Q: The target is the GTPase HflX N-terminal domain-containing protein from an Actinomycetes bacterium, possibly just one domain of it.

Target sequence: MGAIIKSVSHRQPDPAPGAQPERGFVVAVLAPGVDAKEELGELGELSAAARVEVVGELVQHRPRPDPRTYVGKGKLEELKEVYGTSGAEVLVADDELDPVQQRALENALQARVVDRTQLILDIFAQHAVSAEGKLQVELAPA

Starting minibinder: PSLPEALAAGDPEGFARLLRLLRRSEPRVPDSAFGQMEEMSRFLPPANQELFREYMAGYARRRQ

The predicted pose of the binder on its target:
Amino acid sequence: MGAIIKSVSHRQPDPAPGAQPERGFVVAVLAPGVDAKEELGELGELSAAARVEVVGELVQHRPRPDPRTYVGKGKLEELKEVYGTSGAEVLVADDELDPVQQRALENALQARVVDRTQLILDIFAQHAVSAEGKLQVELAPA
Amino acid sequence: PSLPEALAAGDPEGFARLLRLLRRSEPRVPDSAFGQMEEMSRFLPPANQELFREYMAGYARRRQ
């Protein structure tokens, strides 16, 4: 029981009711033919449900995410710049991130990074009816 | 109420809206995350547990 709680120290505590939303910056890698407005609109809805206010976004157009940095090294430099001036507190990625990708983004931005899957899991955790449920979810995403 | 407040109160309409977003996200959500959601679902309000059970039945069919 106790070990489960302590092993996920990077997790942000659930916000108190009425607390200000966390400011988020969205990054997405979109394949050809993907409707960017629809895709980012859906991620914005998920962000709002997780109490994340989107304050900026960056889109990389390419067939697949870069396996090491998600957006590719050149675009990563642009991301660092626009994220740094946005006032964002968290990066929100449109795709599930491999651990290598997540670590690269966290190191580049010196910021917390969540992907779409983690965002959905955080929403579930925020709305469990018991403290035991909330504790279990806070440990799962590690 | 706002969506975060509706979800916190266990409002079935708010939760149904979340499940529609999840449905659209399915290609990018790993099976292990669905397992975690199933574990958490036992702590949701009863109406939301039923909605999620129905969702997961559909999810299982779509994966066949």

A: Every structure and outcome here is a model's prediction, and none is an experimental measurement.

Q: The first design puts glutamine in place of the binder's Leu3 and tyrosine in place of Leu21, which touch target Ala49 and Leu46 respectively. Does this strengthen or weaken the predicted complex?

A: It does neither, so the starting sequence remains the working design. Gln3 has no lasting contact, while Tyr21 keeps target Leu46 and adds Glu42. A loss and a gain may cancel, or both may be minor.

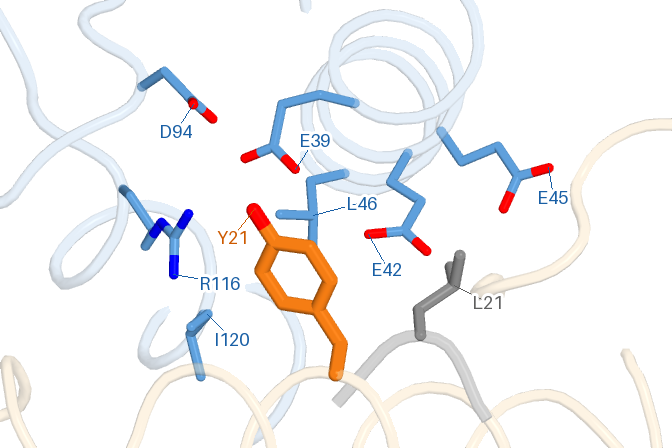
Tyrosine in place of binder Leu21 near target Glu42, Glu45 and Leu46, with the old side chain gray, the new one orange and target residues blue. In every panel, a dashed line is a polar contact in that particular model; the text follows the consensus of the predictions, so the two can differ.

Q: Binder Phe15, in helix 2, rests against target Phe124. Is complex formation favoured or disfavoured by lysine in its place?

A: Strongly disfavoured, in the prediction. Lys15 finds no stable partner, the binder shifts, and its Met37 also loses target Phe124. A flexible, charged side chain is probably a poor replacement for a ring on this nonpolar surface.

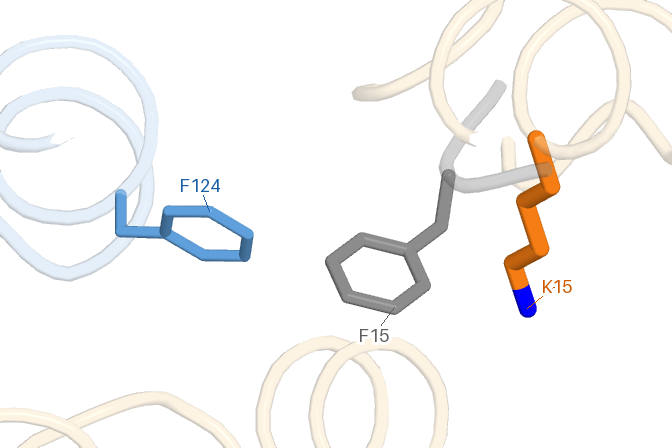
Lysine in place of binder Phe15, with target Phe124.

Q: Next come arginine in place of Pro4, which grazes target Ala48 and Ala49, and proline in place of Gly10, a loop residue with no regular contact. Do they compromise predicted binding?

A: No, they improve it, and both enter the working design. Arg4 lies against target Ala49 and Arg51, despite the like charge, and binder Leu44 gains target His127. Pro10 stays off the target but might stiffen its loop. Neither substitution can be credited alone.

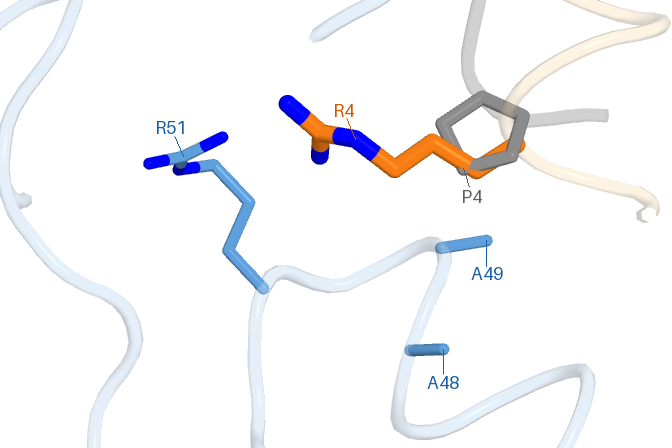
Arginine in place of binder Pro4 near target Ala48, Ala49 and Arg51, with the old binder laid onto the new pose.

Q: Binder Val29 brushes target Thr117, and Leu44 sits against target Phe124, His127 and Ala128. Does isoleucine in place of each help or hurt?

A: It hurts predicted binding, so neither is kept. Ile29 only skims target Thr117 and Ile120, and Ile44 retains just Ala128. Isoleucine branches closer to the backbone than leucine, which may spoil the fit at 44, though position 29 could contribute.

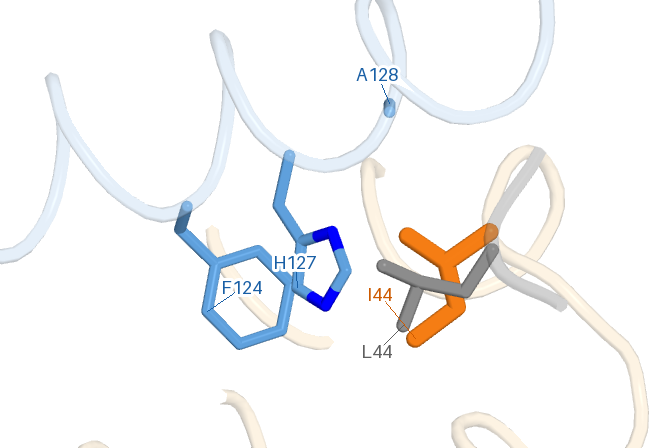
Isoleucine in place of binder Leu44, with target Phe124, His127 and Ala128.

Q: Now isoleucine in place of Leu44 comes with leucine in place of Met40, which lies on target Phe124 and Ala125. Does this do anything to binding at all?

A: Yes, it is predicted to weaken it greatly, leaving no reliable pose. Both substitutions reshape side chains that meet target Phe124, so being hydrophobic is apparently not enough here. Their separate effects are unknown.

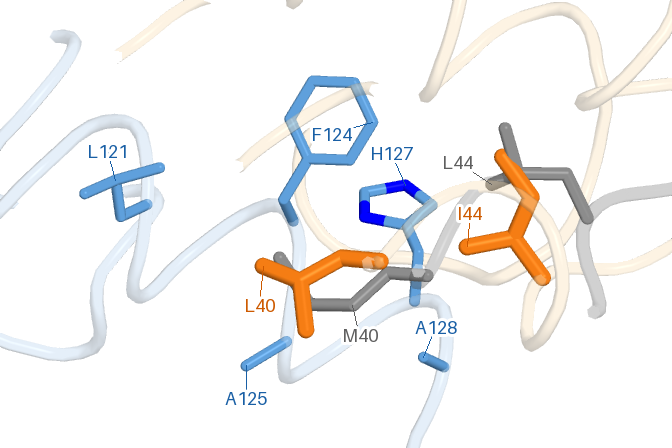
Leucine in place of binder Met40 and isoleucine in place of Leu44, near target Phe124, Ala125, His127 and Ala128.

Q: In helix 3, Met37 contacts target Phe124, while Ser41 has no consistent partner. Do lysine in place of Met37 and isoleucine in place of Ser41 strengthen or weaken the complex?

A: They weaken the modelled complex severely, and its arrangement becomes uncertain. Burying a charge beside target Phe124 is a plausible cause, although the bulkier Ile41 may also interfere.

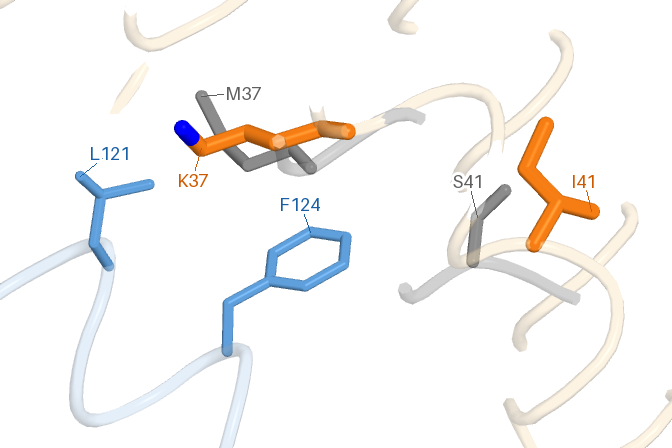
Lysine in place of binder Met37 and isoleucine in place of Ser41, laid onto the earlier pose near target Leu121 and Phe124.

Q: Binder Leu18 nestles against target Ile123 and Phe124. Is complex formation favoured or disfavoured by phenylalanine in its place?

A: Favoured, by the prediction, and Phe18 joins the working design. It keeps both contacts and reaches target Ile120, probably because the broad ring covers more of the hydrophobic patch. The binder resettles, with its Met37 gaining target Ile120 and its Leu3 leaving target Glu45 and Ala49.

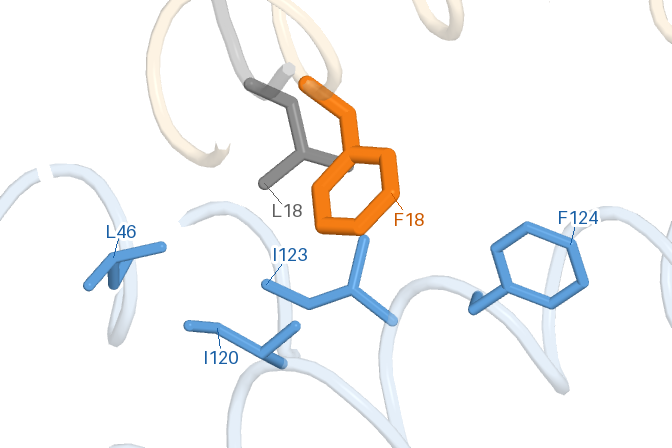
Phenylalanine in place of binder Leu18, with target Leu46, Ile120, Ile123 and Phe124.

Q: Does leucine in place of Ala9, a loop residue just within reach of target Ala131, compromise binding?

A: No, it matches the working design in the prediction and is not adopted. The pose moves, but Leu9 forms no lasting contact, so its extra nonpolar surface seems to go unused.

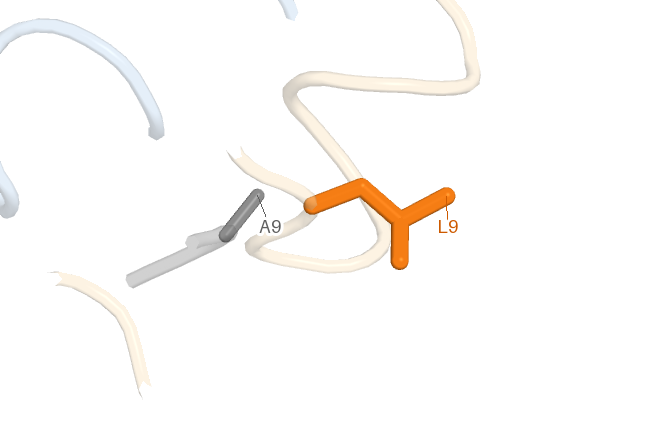
Leucine in place of binder Ala9, with no target residue close enough to draw.

Q: Binder Phe15 now touches target Phe124 and His127, and Phe43 touches target Ala128. Do isoleucine in place of Phe15 and tyrosine in place of Phe43 help or hurt?

A: They hurt predicted binding badly. In a shifted pose, Ile15 loses target Phe124 and hardly reaches His127, while Tyr43 keeps Ala128 and adds Glu132. Given the lysine result, losing the ring at 15 is the likelier cause.

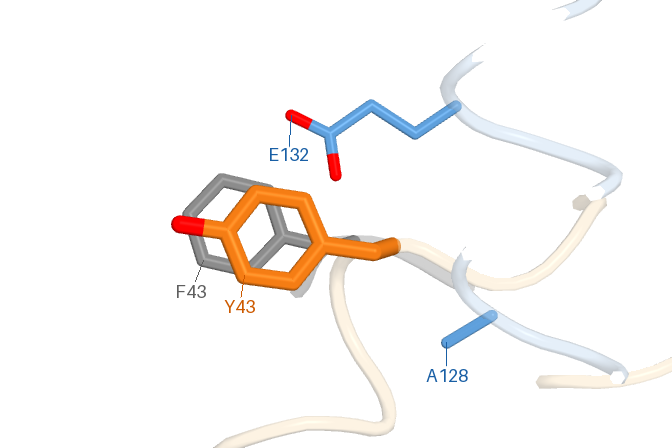
Tyrosine in place of binder Phe43, with target Ala128 and Glu132.

Q: Binder Ser41 now lightly touches target Phe124. Does threonine in its place do anything to binding?

A: Not really; it is predicted to be neutral, and serine stays. Thr41 makes the same glancing contact, so the added methyl group appears to find little to cover.

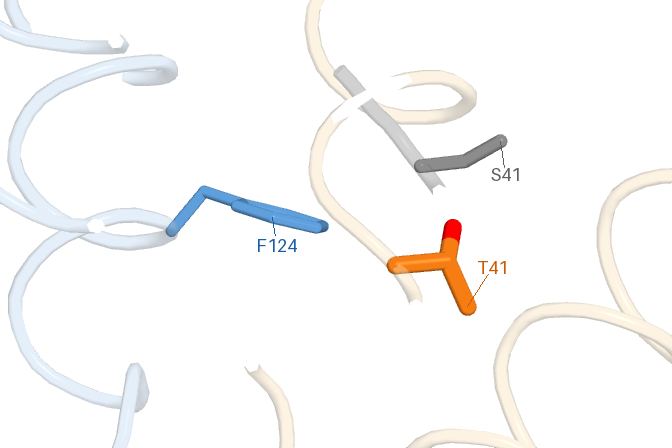
Threonine in place of binder Ser41, with target Phe124.

Q: Take threonine in place of Arg4, which now has no steady partner, and leucine in place of Phe43, on target Ala128. Do they strengthen or weaken the complex?

A: Neither, in the model, and the working design stands. The pose shifts, Thr4 stays clear of the target, and Leu43 keeps target Ala128. Apparently neither the charge at 4 nor the ring at 43 is essential now.

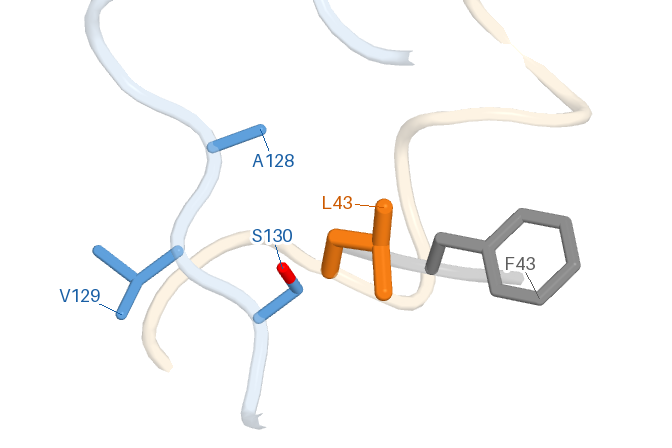
Leucine in place of binder Phe43, with target Ala128, Val129 and Ser130.

Q: Binder Phe15 covers target Phe124 and His127, and Phe18 covers target Ile120, Ile123 and Phe124. Is complex formation favoured or disfavoured by tyrosine in place of both?

A: The prediction disfavours it. Tyr18 hydrogen-bonds to the backbone of target Ile120, but Tyr15 keeps only His127. The pose changes, and binder Arg28 loses its salt bridge to target Asp95 and its hydrogen bond to the Asp94 backbone. Two extra hydroxyls may be hard to fit into this nonpolar region.

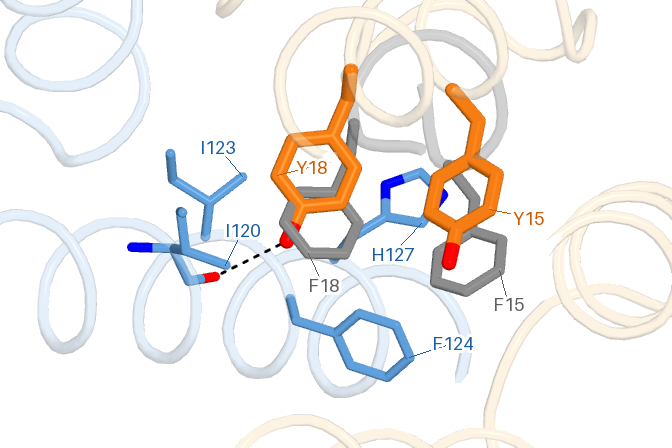
Tyrosine in place of binder Phe15 and Phe18, with target Ile120, Ile123, Phe124 and His127.

Q: Does leucine in place of Glu5, which has no regular contact with the target, compromise binding?

A: No, predicted binding is about equal, and it is not carried forward. The binder shifts and Leu5 meets target Val137, but this outlying contact seems to add little.

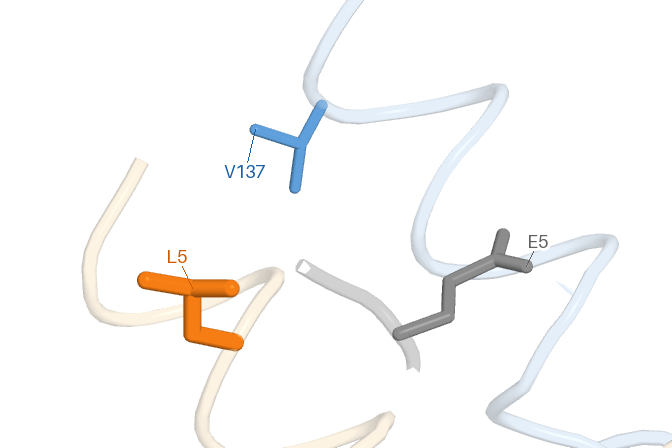
Leucine in place of binder Glu5 near target Val137, with the old binder laid onto the new pose.

Q: Binder Arg24 only grazes target Glu42 in the working design. Does isoleucine in its place help or hurt?

A: Neither, according to the model, so arginine remains. Ile24 rests against target Glu42 in an altered pose. The salt bridge that Arg24 makes in the starting design is already absent, which may explain why its charge is dispensable.

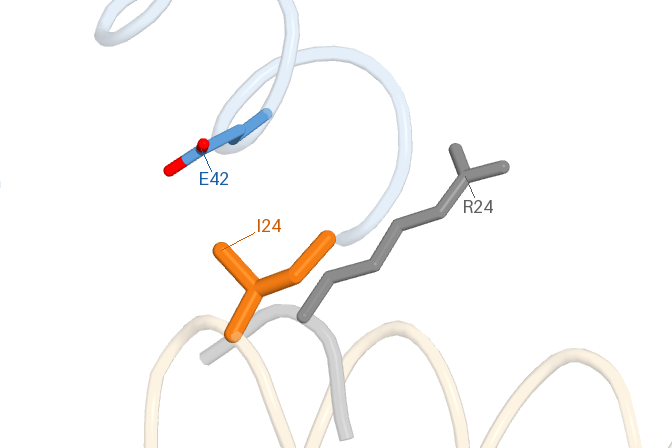
Isoleucine in place of binder Arg24, with target Glu42.

Q: Binder Phe18 and Met37 both touch target Ile120 and Phe124, and Phe18 also touches Ile123. Does tyrosine in place of each do anything to binding?

A: Yes, predicted binding drops sharply, and no trustworthy pose emerges. Two bulky rings with polar tips may crowd the same patch, though this design cannot separate their effects.

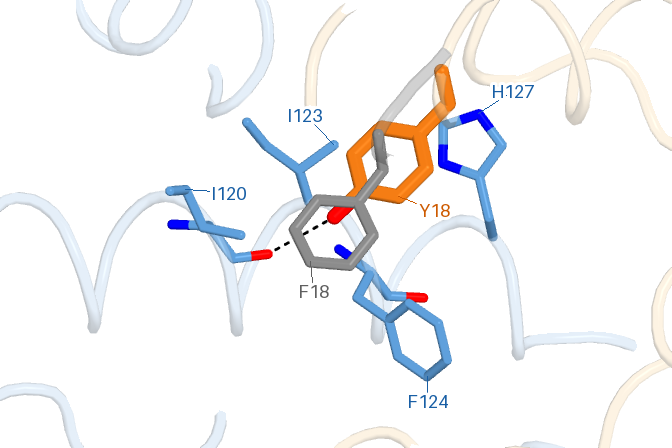
Tyrosine in place of binder Phe18, with target Ile120, Ile123, Phe124 and His127.

Q: Suppose tyrosine in place of Phe18, on that same patch, comes with tyrosine in place of Phe43, on target Ala128. Does that strengthen or weaken the complex?

A: It does neither in the prediction, and the working design is unchanged. Tyr18 preserves the ring's contacts and hydrogen-bonds to the backbone of target Ile120, while Tyr43 trades Ala128 for Glu132. Since both seem tolerated, the earlier losses involving them more likely arise at binder positions 15 and 37.

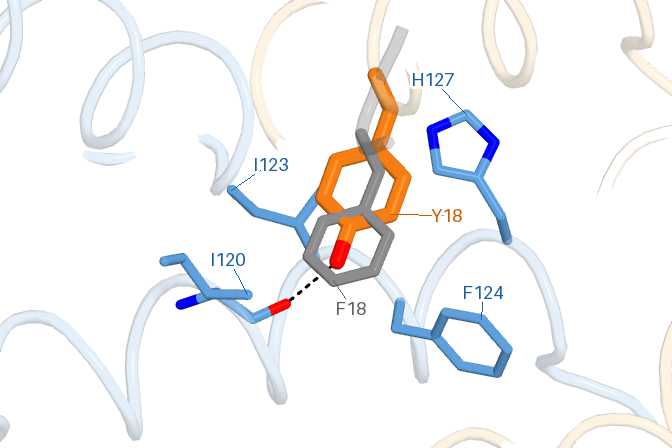
Tyrosine in place of binder Phe18, near target Ile120, Ile123, Phe124 and His127.

Q: Is complex formation favoured or disfavoured by methionine alone in place of Phe18, with its contacts to target Ile120, Ile123 and Phe124?

A: Heavily disfavoured, the model predicts. Met18 loses target Ile120, the pose slips, and binder Arg28 drops its hydrogen bond to the backbone of target Asp94. Leucine also misses Ile120, whereas phenylalanine and tyrosine reach it, suggesting that this position needs an aromatic ring's breadth.

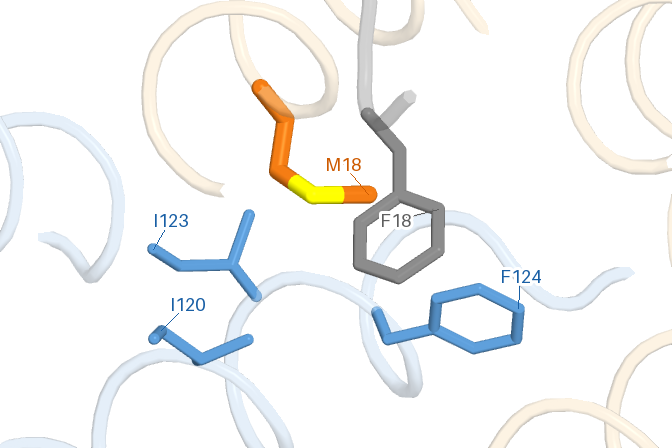
Methionine in place of binder Phe18, with target Ile120, Ile123 and Phe124.

Q: Binder Pro30 sits on target Thr117, and Met37 on target Ile120 and Phe124. Do phenylalanine in place of Pro30 and glutamine in place of Met37 compromise binding?

A: Yes, predicted binding suffers greatly, with no dependable pose. Glutamine brings a polar amide to a hydrophobic surface, and removing proline may loosen the loop. Every design replacing Met37 fares this poorly, but each also carries another substitution.

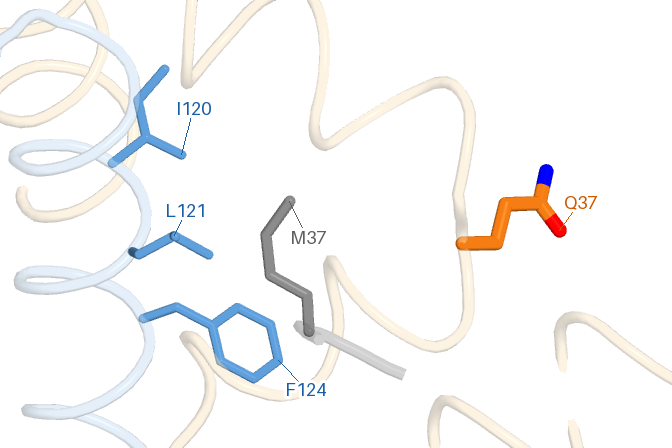
Glutamine in place of binder Met37, laid onto the earlier pose near target Ile120, Leu121 and Phe124.

Q: Do leucine in place of Phe15, on target Phe124 and His127, and isoleucine in place of Leu21, on target Glu45 and Leu46, help or hurt?

A: They hurt considerably in the prediction. The binder shifts, and Ile21 keeps both partners while Leu15 holds only target His127. Every replacement for Phe15 loses target Phe124, which points to that contact as the likely cause, though Ile21 is not cleared.

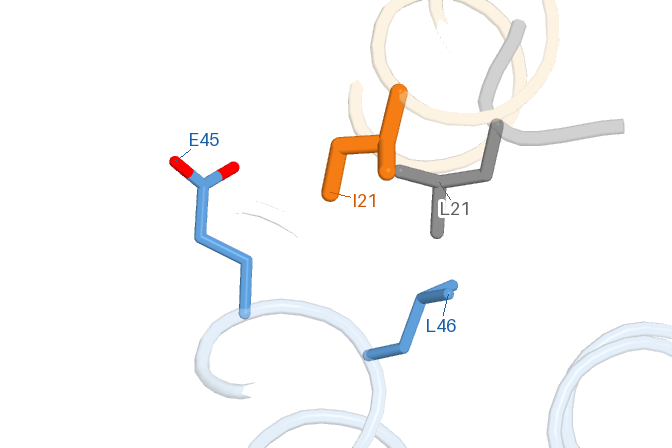
Isoleucine in place of binder Leu21, with target Glu45 and Leu46.

Q: Which design is best overall?

A: The one with arginine in place of Pro4, proline in place of Gly10 and phenylalanine in place of Leu18. It is predicted to bind far better than the start, with a confidently modelled interface.

Its sequence: PSLREALAAPDPEGFARFLRLLRRSEPRVPDSAFGQMEEMSRFLPPANQELFREYMAGYARRRQ

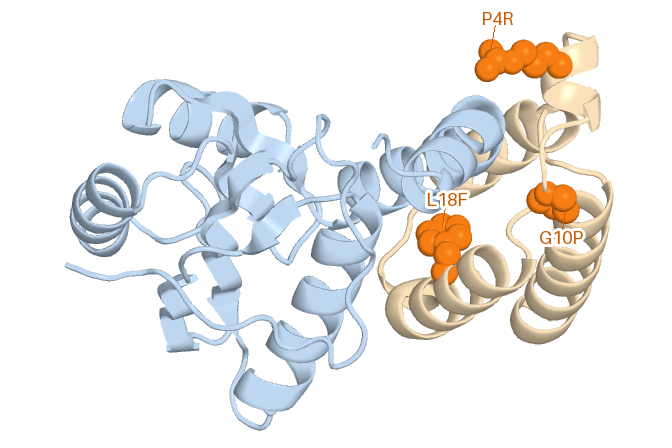
The final complex, with the target pale blue, the binder pale orange and the side chains that differ from the start as orange spheres.

Q: What does this target want from a binder?

A: The predictions favour close hydrophobic packing around target Phe124, which binder Phe15, Phe18, Met37, Met40, Leu44 and Phe52 all touch. They prefer phenylalanine at 15 and an aromatic ring reaching target Ile120 at 18. They also support keeping methionine at 37 and 40 and leucine at 44, though that evidence comes from paired substitutions.

Around this core, binder Leu21 and Leu22 cover target Leu46 and Ile120. Binder Ser25 hydrogen-bonds to target Arg116, and binder Arg28 forms salt bridges with target Glu39, Asp94 and Asp95, although neither is varied here. Binder positions 4, 5, 9, 24, 41 and 43 appear more forgiving, but extra hydrophobic bulk at the margins brings no predicted gain. The predictions argue against charged or polar side chains at 15 and 37, methionine at 18, and even modest shape changes that give up contact with target Phe124.